The binder covers a mostly helical surface of a DUF3263 domain-containing protein from Galactobacter caseinivorans, along with the loop that trails from the end of those helices. It is a 93-residue minibinder that meets this surface largely through its strands and their connecting loops. Every structure and every verdict on binding here comes from computation rather than experiment.

Target sequence: MGGGADVDEPVESEAKGPLKAGLSALDQAMLDLEARSSQRPGAKQETIRSTLHMTSAQFYQRLNALIDTEAALAYAPMLVRRLRASREGRLRVPGRPTSG

Starting binder sequence: MSEPLRRLFEALRELAEAAREKGVEVDITISYDGGEVGIRYEGFVYFIDLETGIWVVELEPEYDSRFFVEGSPNPSLEAAARQVRALAEDVRR

Computed backbone of the complex, before any changes:
């Protein structure tokens, strides 16, 4: 169980560290939901509504801005790196002509 | 129902018709509480918030591990309807 010891001891509240992190409880809940979700989009849609009281459209719009923050990267580095990498790829989304 | 919302549902009907005509799989759903439409097409999922017109598109995880989200810069039900009609045009190509 490698790095587990590092995490166990510093429970004294990263109060000073989290202040610099700047991540709200809602932001953490959004990241946690995204990290653990393997549900099909319909089931995830309902989970987002019931848990966070927002539509999936609202959730993803806010999430997209959130992953640009250093606080989110520090909180969930593997998730945030994966999400950022997806945005860096230039995907041709159906229904979208090339913008001039 | 409001005029912009009616036009959005007309656009959704046009999308469904285009899919039928072309034999393309398009799955259109409405959330249980009636507040959001979901559209699945070619590995993408589009969500439209029916109150605000906010729309986003994401890539389904089982098609690619990549996460992709793009949102509406100027949300409105009329903009959402235009997006849905653009999707119908893509289906017809």
């Amino acid at each position: 169980m490698g790095g587990g010891a590092d995490v166990d001891e510093p429970v004294e509240s990263e109060a000073k560290g989290p202040l610099k992190a700047g991540l709200s409880a809602l932001d953490q809940a959004m990241l946690d939901l995204e990290a653990r979700s393997s549900q099909r989009p319909g089931a995830k849609q309902e989970t987002i509504r019931s848990t966070l009281h927002m539509t999936s459209a609202q959730f993803y719009q806010r999430l997209n801005a959130l992953i640009d923050t250093e606080a989110a990267l520090a909180y969930a580095p593997m998730l945030v790196r994966r999400l950022r990498a997806s945005r860096e790829g230039r995907l041709r989304v159906p229904g979208r002509p090339t913008s001039g | 129902m409001s005029e912009p919302l009616r036009r959005l549902f007309e656009a959704l009907r046009e999308l469904a018709e285009a899919a039928r005509e072309k034999g393309v799989e398009v799955d259109i759903t409405i959330s249980y509480d009636g507040g959001e439409v979901g559209i699945r097409y070619e590995g993408f999922v589009y969500f439209i918030d029916l109150e605000t017109g906010i729309w986003v598109v994401e890539l389904e995880p089982e098609y690619d591990s990549r996460f992709f989200v793009e949102g509406s810069p100027n949300p409105s039900l009329e903009a959402a309807a235009r997006q849905v009609r653009a999707l119908a045009e893509d289906v017809r190509r």

Each trial makes one or two substitutions in the parent sequence, meaning the best binder so far, which is initially the starting design.

Is the variant with F47S and I54F predicted to outperform the parent sequence at binding? No, it underperforms. In the parent, the binder's strand residue F47 lies against target Q45, S56, A57 and Y60, while I54 on the next strand meets A57 and Q61. The variant cannot be placed reliably on the target. Losing the ring at 47 or adding bulk at 54 could each be responsible.

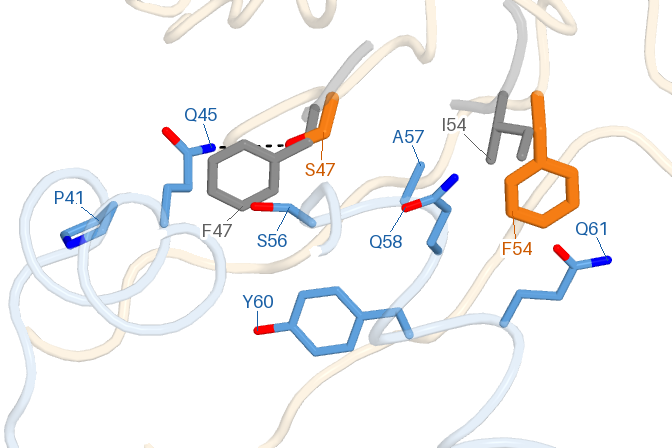
F47S and I54F near target Q45, S56, A57, Y60 and Q61, with old side chains in gray, new ones in orange and target residues in blue. Dashes in these pictures mark polar contacts in a single prediction; the text goes by what most predictions agree on, which may be fewer bonds.

In which direction does E58K push predicted binding? Upward. The binder's strand residue E58 hydrogen-bonds to target Y60 and rests against it, and lysine keeps only the packing. Elsewhere, binder F67 reaches target I67 and binder Q83 bonds to the backbone of target G95, while binder Y46 loses its packing on target V93. The hydrogen bond at 58 appears dispensable, and the gain may come from these wider adjustments. E58K joins the parent sequence.

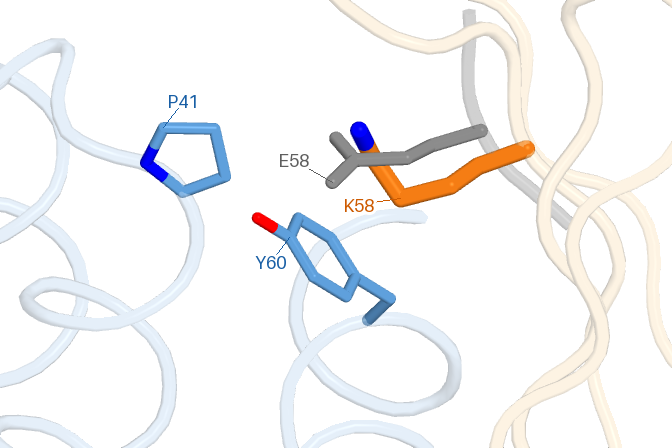
E58K with target P41 and Y60.

Is the modelled effect of E60D on affinity positive, negative or null? Positive. Neither acid at this binder loop position keeps a lasting contact with the target. A close approach between the positive charges of binder R93 and target R92 disappears, which may help, but local contacts do not explain the gain. E60D is carried forward too.

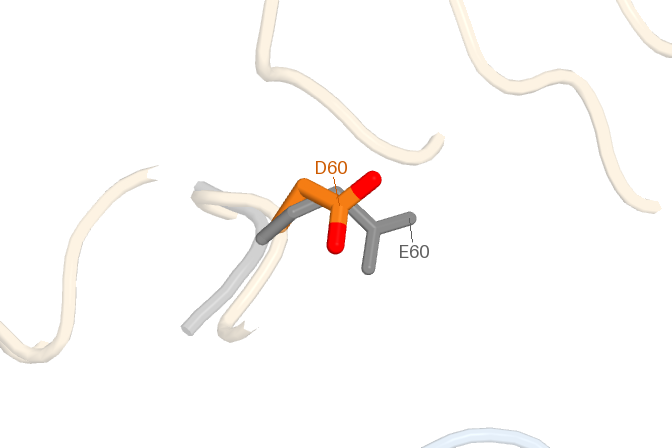
E60D, with no target residue close enough to be drawn.

Do F44M and F68H together raise, lower or preserve predicted binding? They preserve it, and the parent sequence stays. Both phenylalanines sit on binder strands facing the target's trailing loop, F44 against L91, V93 and P94, and F68 against L91 and V93. Methionine keeps V93 and histidine keeps L91, while binder D90 gains a salt bridge to target R92. That bridge may offset the thinner packing.

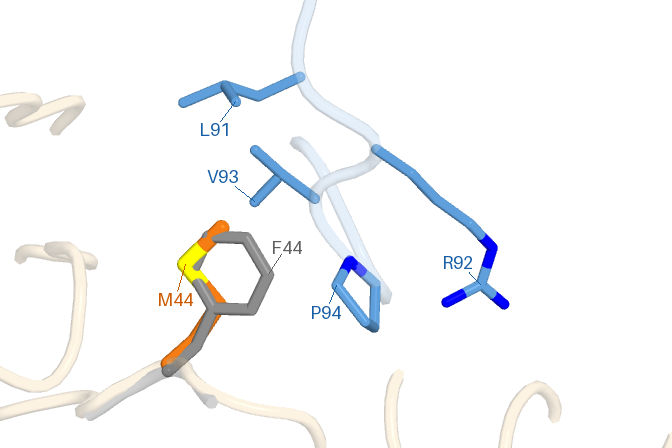
F44M beside target L91, R92, V93 and P94.

Is the F44E variant expected to bind better than the parent? No, it underperforms. Glutamate gives up the ring's contacts with target L91, V93 and P94, and binder Y41, Y46 and V57 also lose their hold on that loop. Since methionine was tolerated alongside F68H, this nonpolar patch seems to need a greasy partner, though not necessarily an aromatic one.

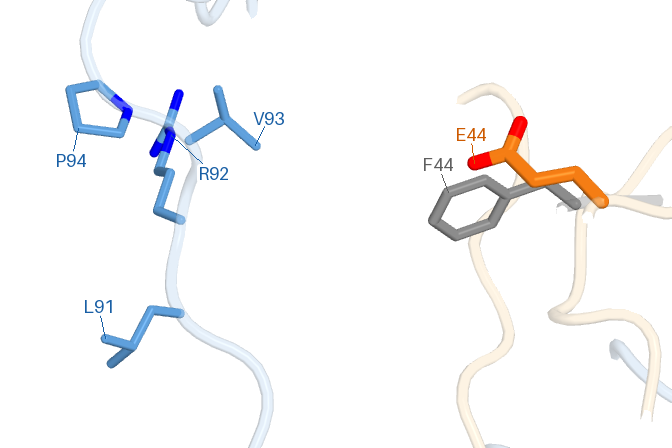
F44E beside target L91, R92, V93 and P94.

Which way does I54T move modelled binding? Nowhere; it stays put, as does the parent sequence. Isoleucine on this binder strand touches target A57 and Q61, and the smaller threonine touches only A57. The contact with Q61 seems to add little.

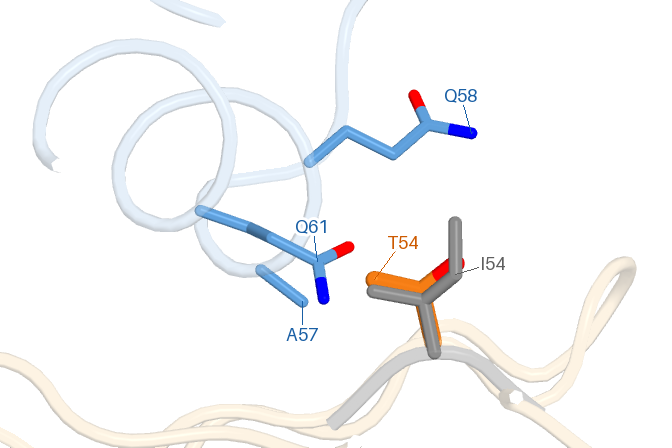
I54T near target A57, Q58 and Q61.

What effect does F67V have on predicted affinity? A negative one. From a binder loop, F67 nestles among target L63, I67, L83 and R87, and its backbone hydrogen-bonds to target S86. Valine keeps the backbone bond but loses the packing. It is hydrophobic, yet apparently too short to reach into this pocket.

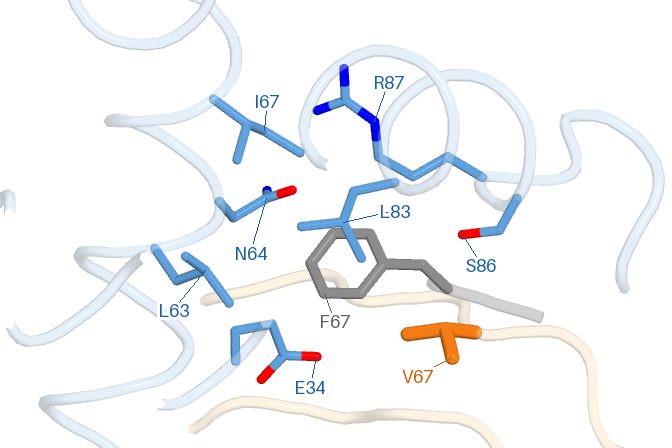
F67V among target L63, I67, L83, S86 and R87.

Does F67Y raise, lower or preserve computed binding? It preserves it, so the parent is retained. Tyrosine holds the same pocket contacts as phenylalanine and adds hydrogen bonds to target N64. These bring no net gain, perhaps because a hydroxyl must give up bonds to water to form them.

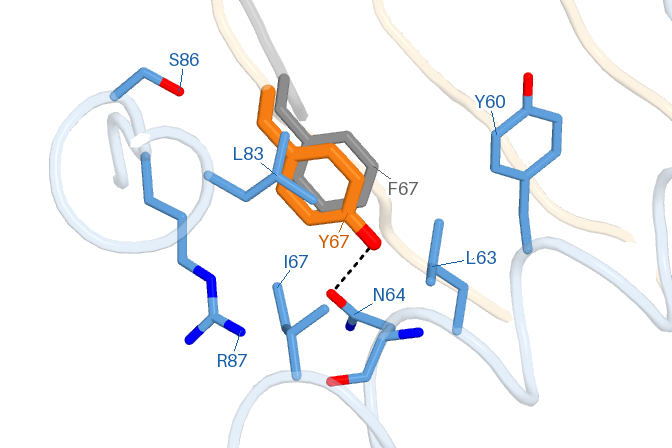
F67Y among target L63, N64, I67, L83, S86 and R87.

Is the E36R variant predicted to outperform the parent? No, it underperforms by a wide margin. The binder's strand residue E36 hydrogen-bonds to target Q45 and the backbone of S56 and A57, and lies against T55 and S56. With arginine, no trustworthy complex emerges. A carboxylate can accept bonds from backbone NH groups, whereas arginine is a longer, positive donor, probably a poor match so near target R49.

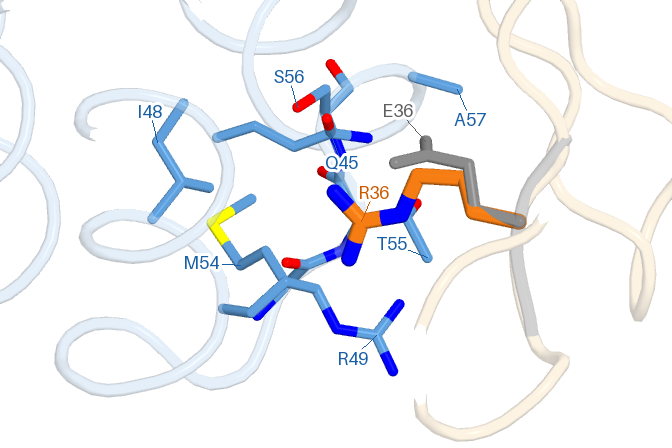
E36R laid onto the earlier design's pose, near target Q45, R49, T55, S56 and A57.

In which direction does D49Q push predicted binding? Steeply downward. The binder's strand residue D49 fits against target T55 and Q58 and hydrogen-bonds to both. With glutamine, the binder's placement becomes uncertain. The amide is still polar, so the site probably depends on aspartate's charge, its short reach, or both.

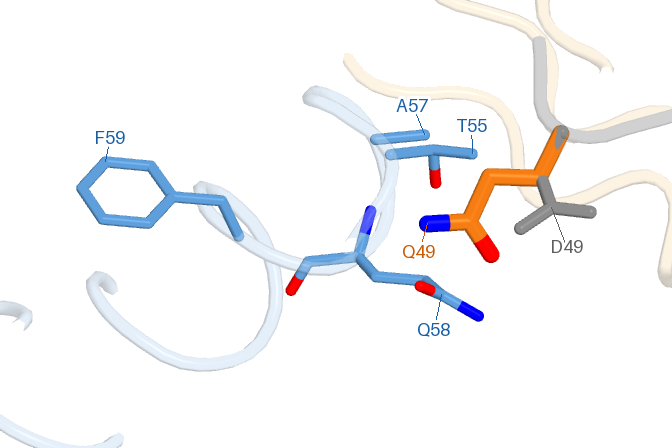
D49Q laid onto the earlier design's pose, near target T55, A57 and Q58.

Is the expected effect of D33V on affinity positive, negative or null? Null, and the parent sequence is unchanged. The binder's loop residue D33 forms a salt bridge with target R49, while valine makes no lasting contact. Binder E36 takes up a bridge to R49, which may cover the loss.

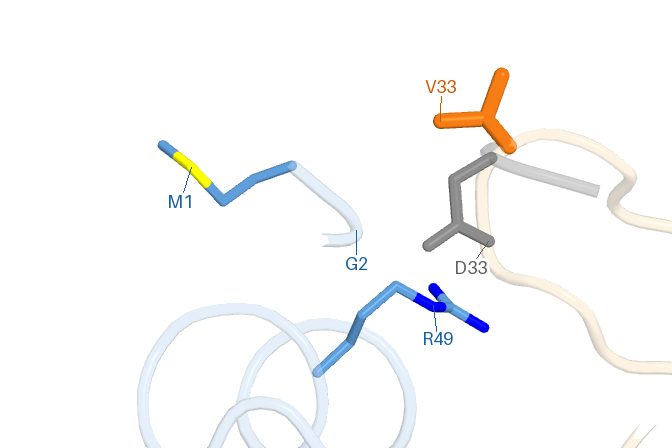
D33V with target M1, G2 and R49.

Does E36F raise, lower or preserve modelled binding? It lowers it sharply. A phenyl ring cannot reproduce glutamate's hydrogen bonds to target Q45, S56 and A57, and again no dependable bound arrangement appears. Taken with E36R, this suggests that the site needs an acceptor and has little use for bulk.

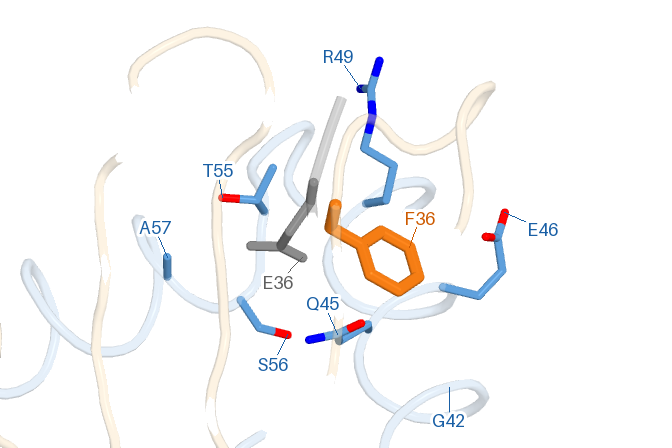
E36F near target Q45, R49, T55, S56 and A57.

Is the V69G variant predicted to bind better than the parent? No, it underperforms. The binder's strand residue V69 rests on target Y60 and N64, contacts that glycine cannot make. Its neighbor F68 also shifts from target L91 and V93 to N64 and R87. Removing the side chain may both leave a gap and loosen the strand.

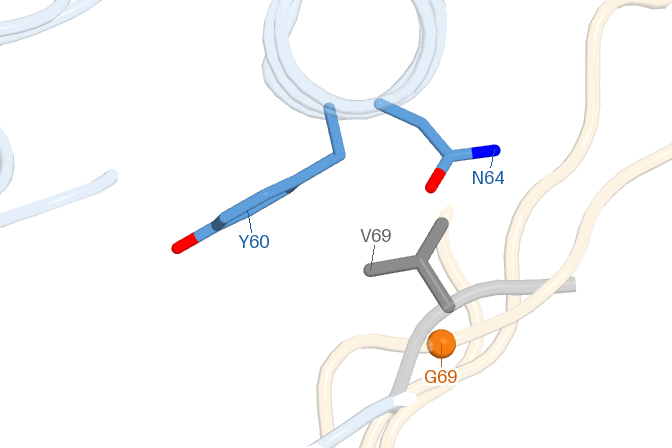
V69G beside target Y60 and N64.

Where does V69Y push computed binding? Downward. Tyrosine keeps valine's contacts with target Y60 and N64 and adds Q61, so lost contacts do not explain the drop. With glycine also faring worse, the position seems to suit a compact, branched side chain, the kind that strands favor.

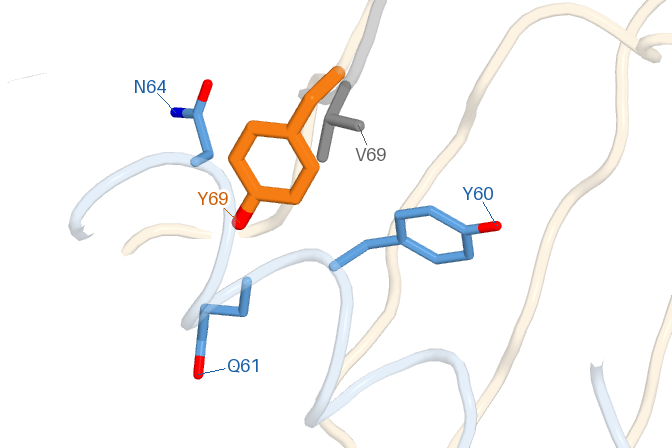
V69Y beside target Y60, Q61 and N64.

What is the predicted effect of F67N on affinity? Negative. Asparagine, like valine, retains the backbone bond to target S86 but loses the packing against L63, I67, L83 and R87. A small polar group is probably a poor filling for this largely hydrophobic pocket.

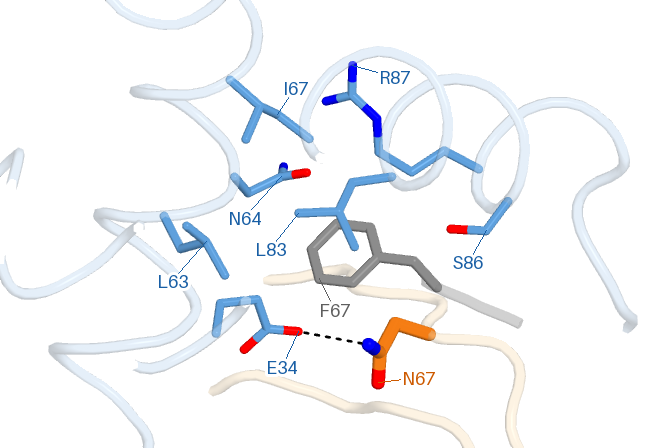
F67N among target L63, I67, L83, S86 and R87.

Do Y46V and V56M together raise, lower or preserve expected binding? They lower it greatly. Binder Y46 touches target V93 and hydrogen-bonds to the backbone of P94, and valine does neither. On the adjacent strand, V56 meets target A57 and Q61, whereas methionine meets A57 and Y60. Binder F68 also loses target L91. A weaker grip on the target loop is a plausible cause, but the two substitutions cannot be separated.

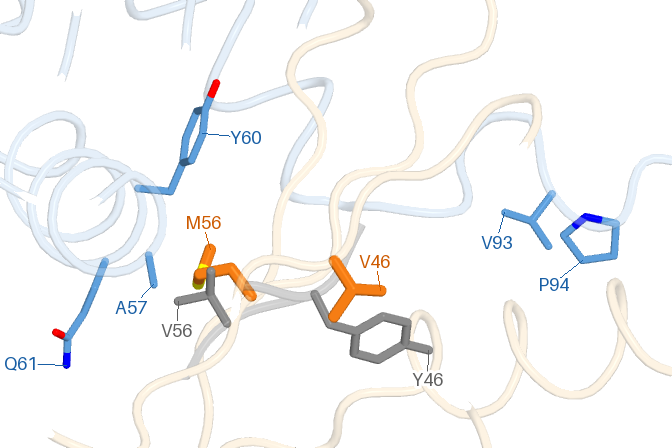
Y46V and V56M with target A57, Y60, Q61, V93 and P94.

Is the variant with F67E and A86E predicted to outperform the parent? No, it underperforms. Glutamate at 67 keeps the backbone bond to target S86, but of the pocket it touches only L83, and it brings its negative charge near target E34. In a binder helix, E86 meets target G95 just as alanine does. The other trials at 67 make the lost ring the likelier cause, though this pair does not isolate it.

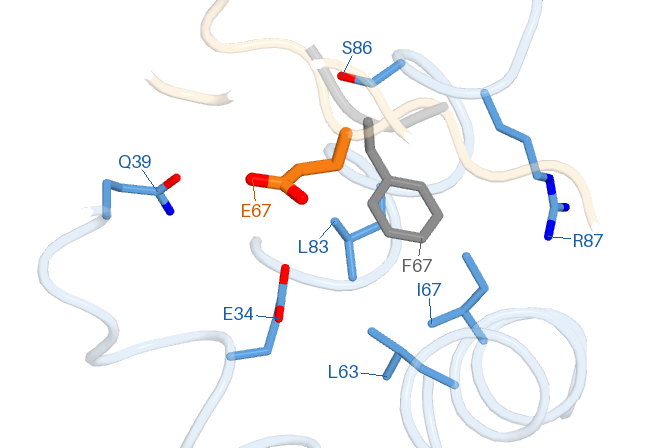
F67E among target E34, L63, I67, L83 and R87.

In which direction do E36D and Y46W push predicted binding? Upward. Aspartate keeps a carboxylate at 36, still bonding to target Q45 and the backbone of S56, though no longer to A57. Tryptophan trades tyrosine's hydrogen bond to target P94 for packing across both V93 and P94. Binder T29 and Y32 gain hydrogen bonds to target Q45 and E46 respectively, while binder I54 loses target A57 and Q61. The shorter acid may let the binder settle closer, and the broader ring may cover the loop better, but neither can be credited alone. Both enter the parent sequence.

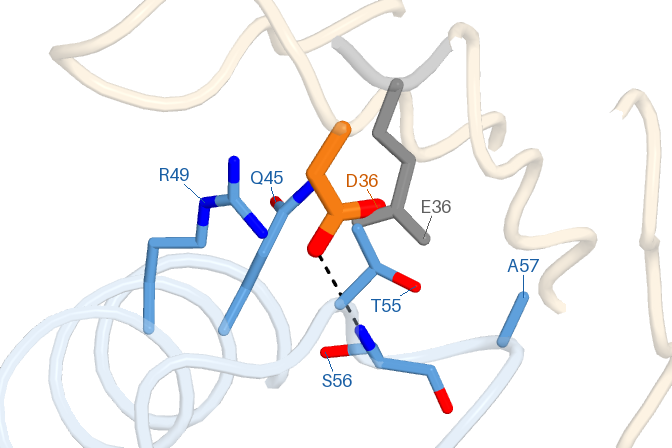
E36D near target Q45, R49, T55, S56 and A57.

Is the modelled effect of F47E on affinity positive, negative or null? Strongly negative. Glutamate hydrogen-bonds to target S56 and still touches A57, but loses the ring's packing on Q45, S56 and Y60. The newly gained bonds from binder T29 and Y32 vanish too. A charge seems a poor replacement for this ring, consistent with the earlier trial that included F47S.

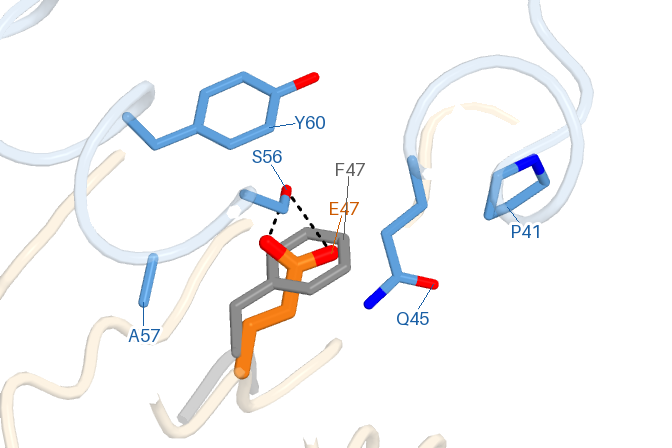
F47E near target Q45, S56, A57 and Y60.

The best design overall carries E36D, Y46W, E58K and E60D. It is predicted to bind far better than the starting design, with a confidently modelled interface.

Final binder sequence: MSEPLRRLFEALRELAEAAREKGVEVDITISYDGGDVGIRYEGFVWFIDLETGIWVVKLDPEYDSRFFVEGSPNPSLEAAARQVRALAEDVRR

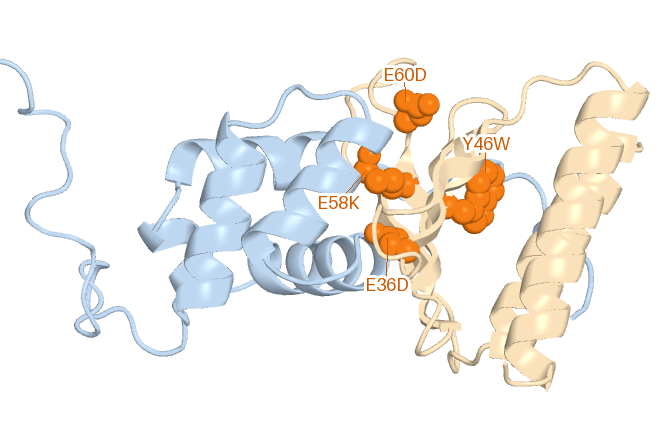
The whole final complex, with the target in pale blue, the binder in pale orange and side chains that differ from the start as orange spheres.

For this target, the predictions favor a binder with two well-placed acids: a carboxylate at 36 for the target's Q45 and S56 backbone, and aspartate at 49 for its T55 and Q58. They favor aromatic anchors as well, with phenylalanine at 47 against target A57 and Y60, and phenylalanine or tyrosine at 67 in the pocket of target L63, I67 and L83. The target's L91, V93 and P94 loop is best met by a hydrophobic residue at 44 and probably a large ring at 46, while its Y60 and N64 suit a compact valine at 69. Lysine at 58 and aspartate at 60 are favored for less clear reasons, and binder positions 33 and 54 allow some freedom. The predictions argue against arginine or phenylalanine at 36, glutamine at 49, an acid at 44 or 47, a small residue at 67, and either glycine or a large ring at 69.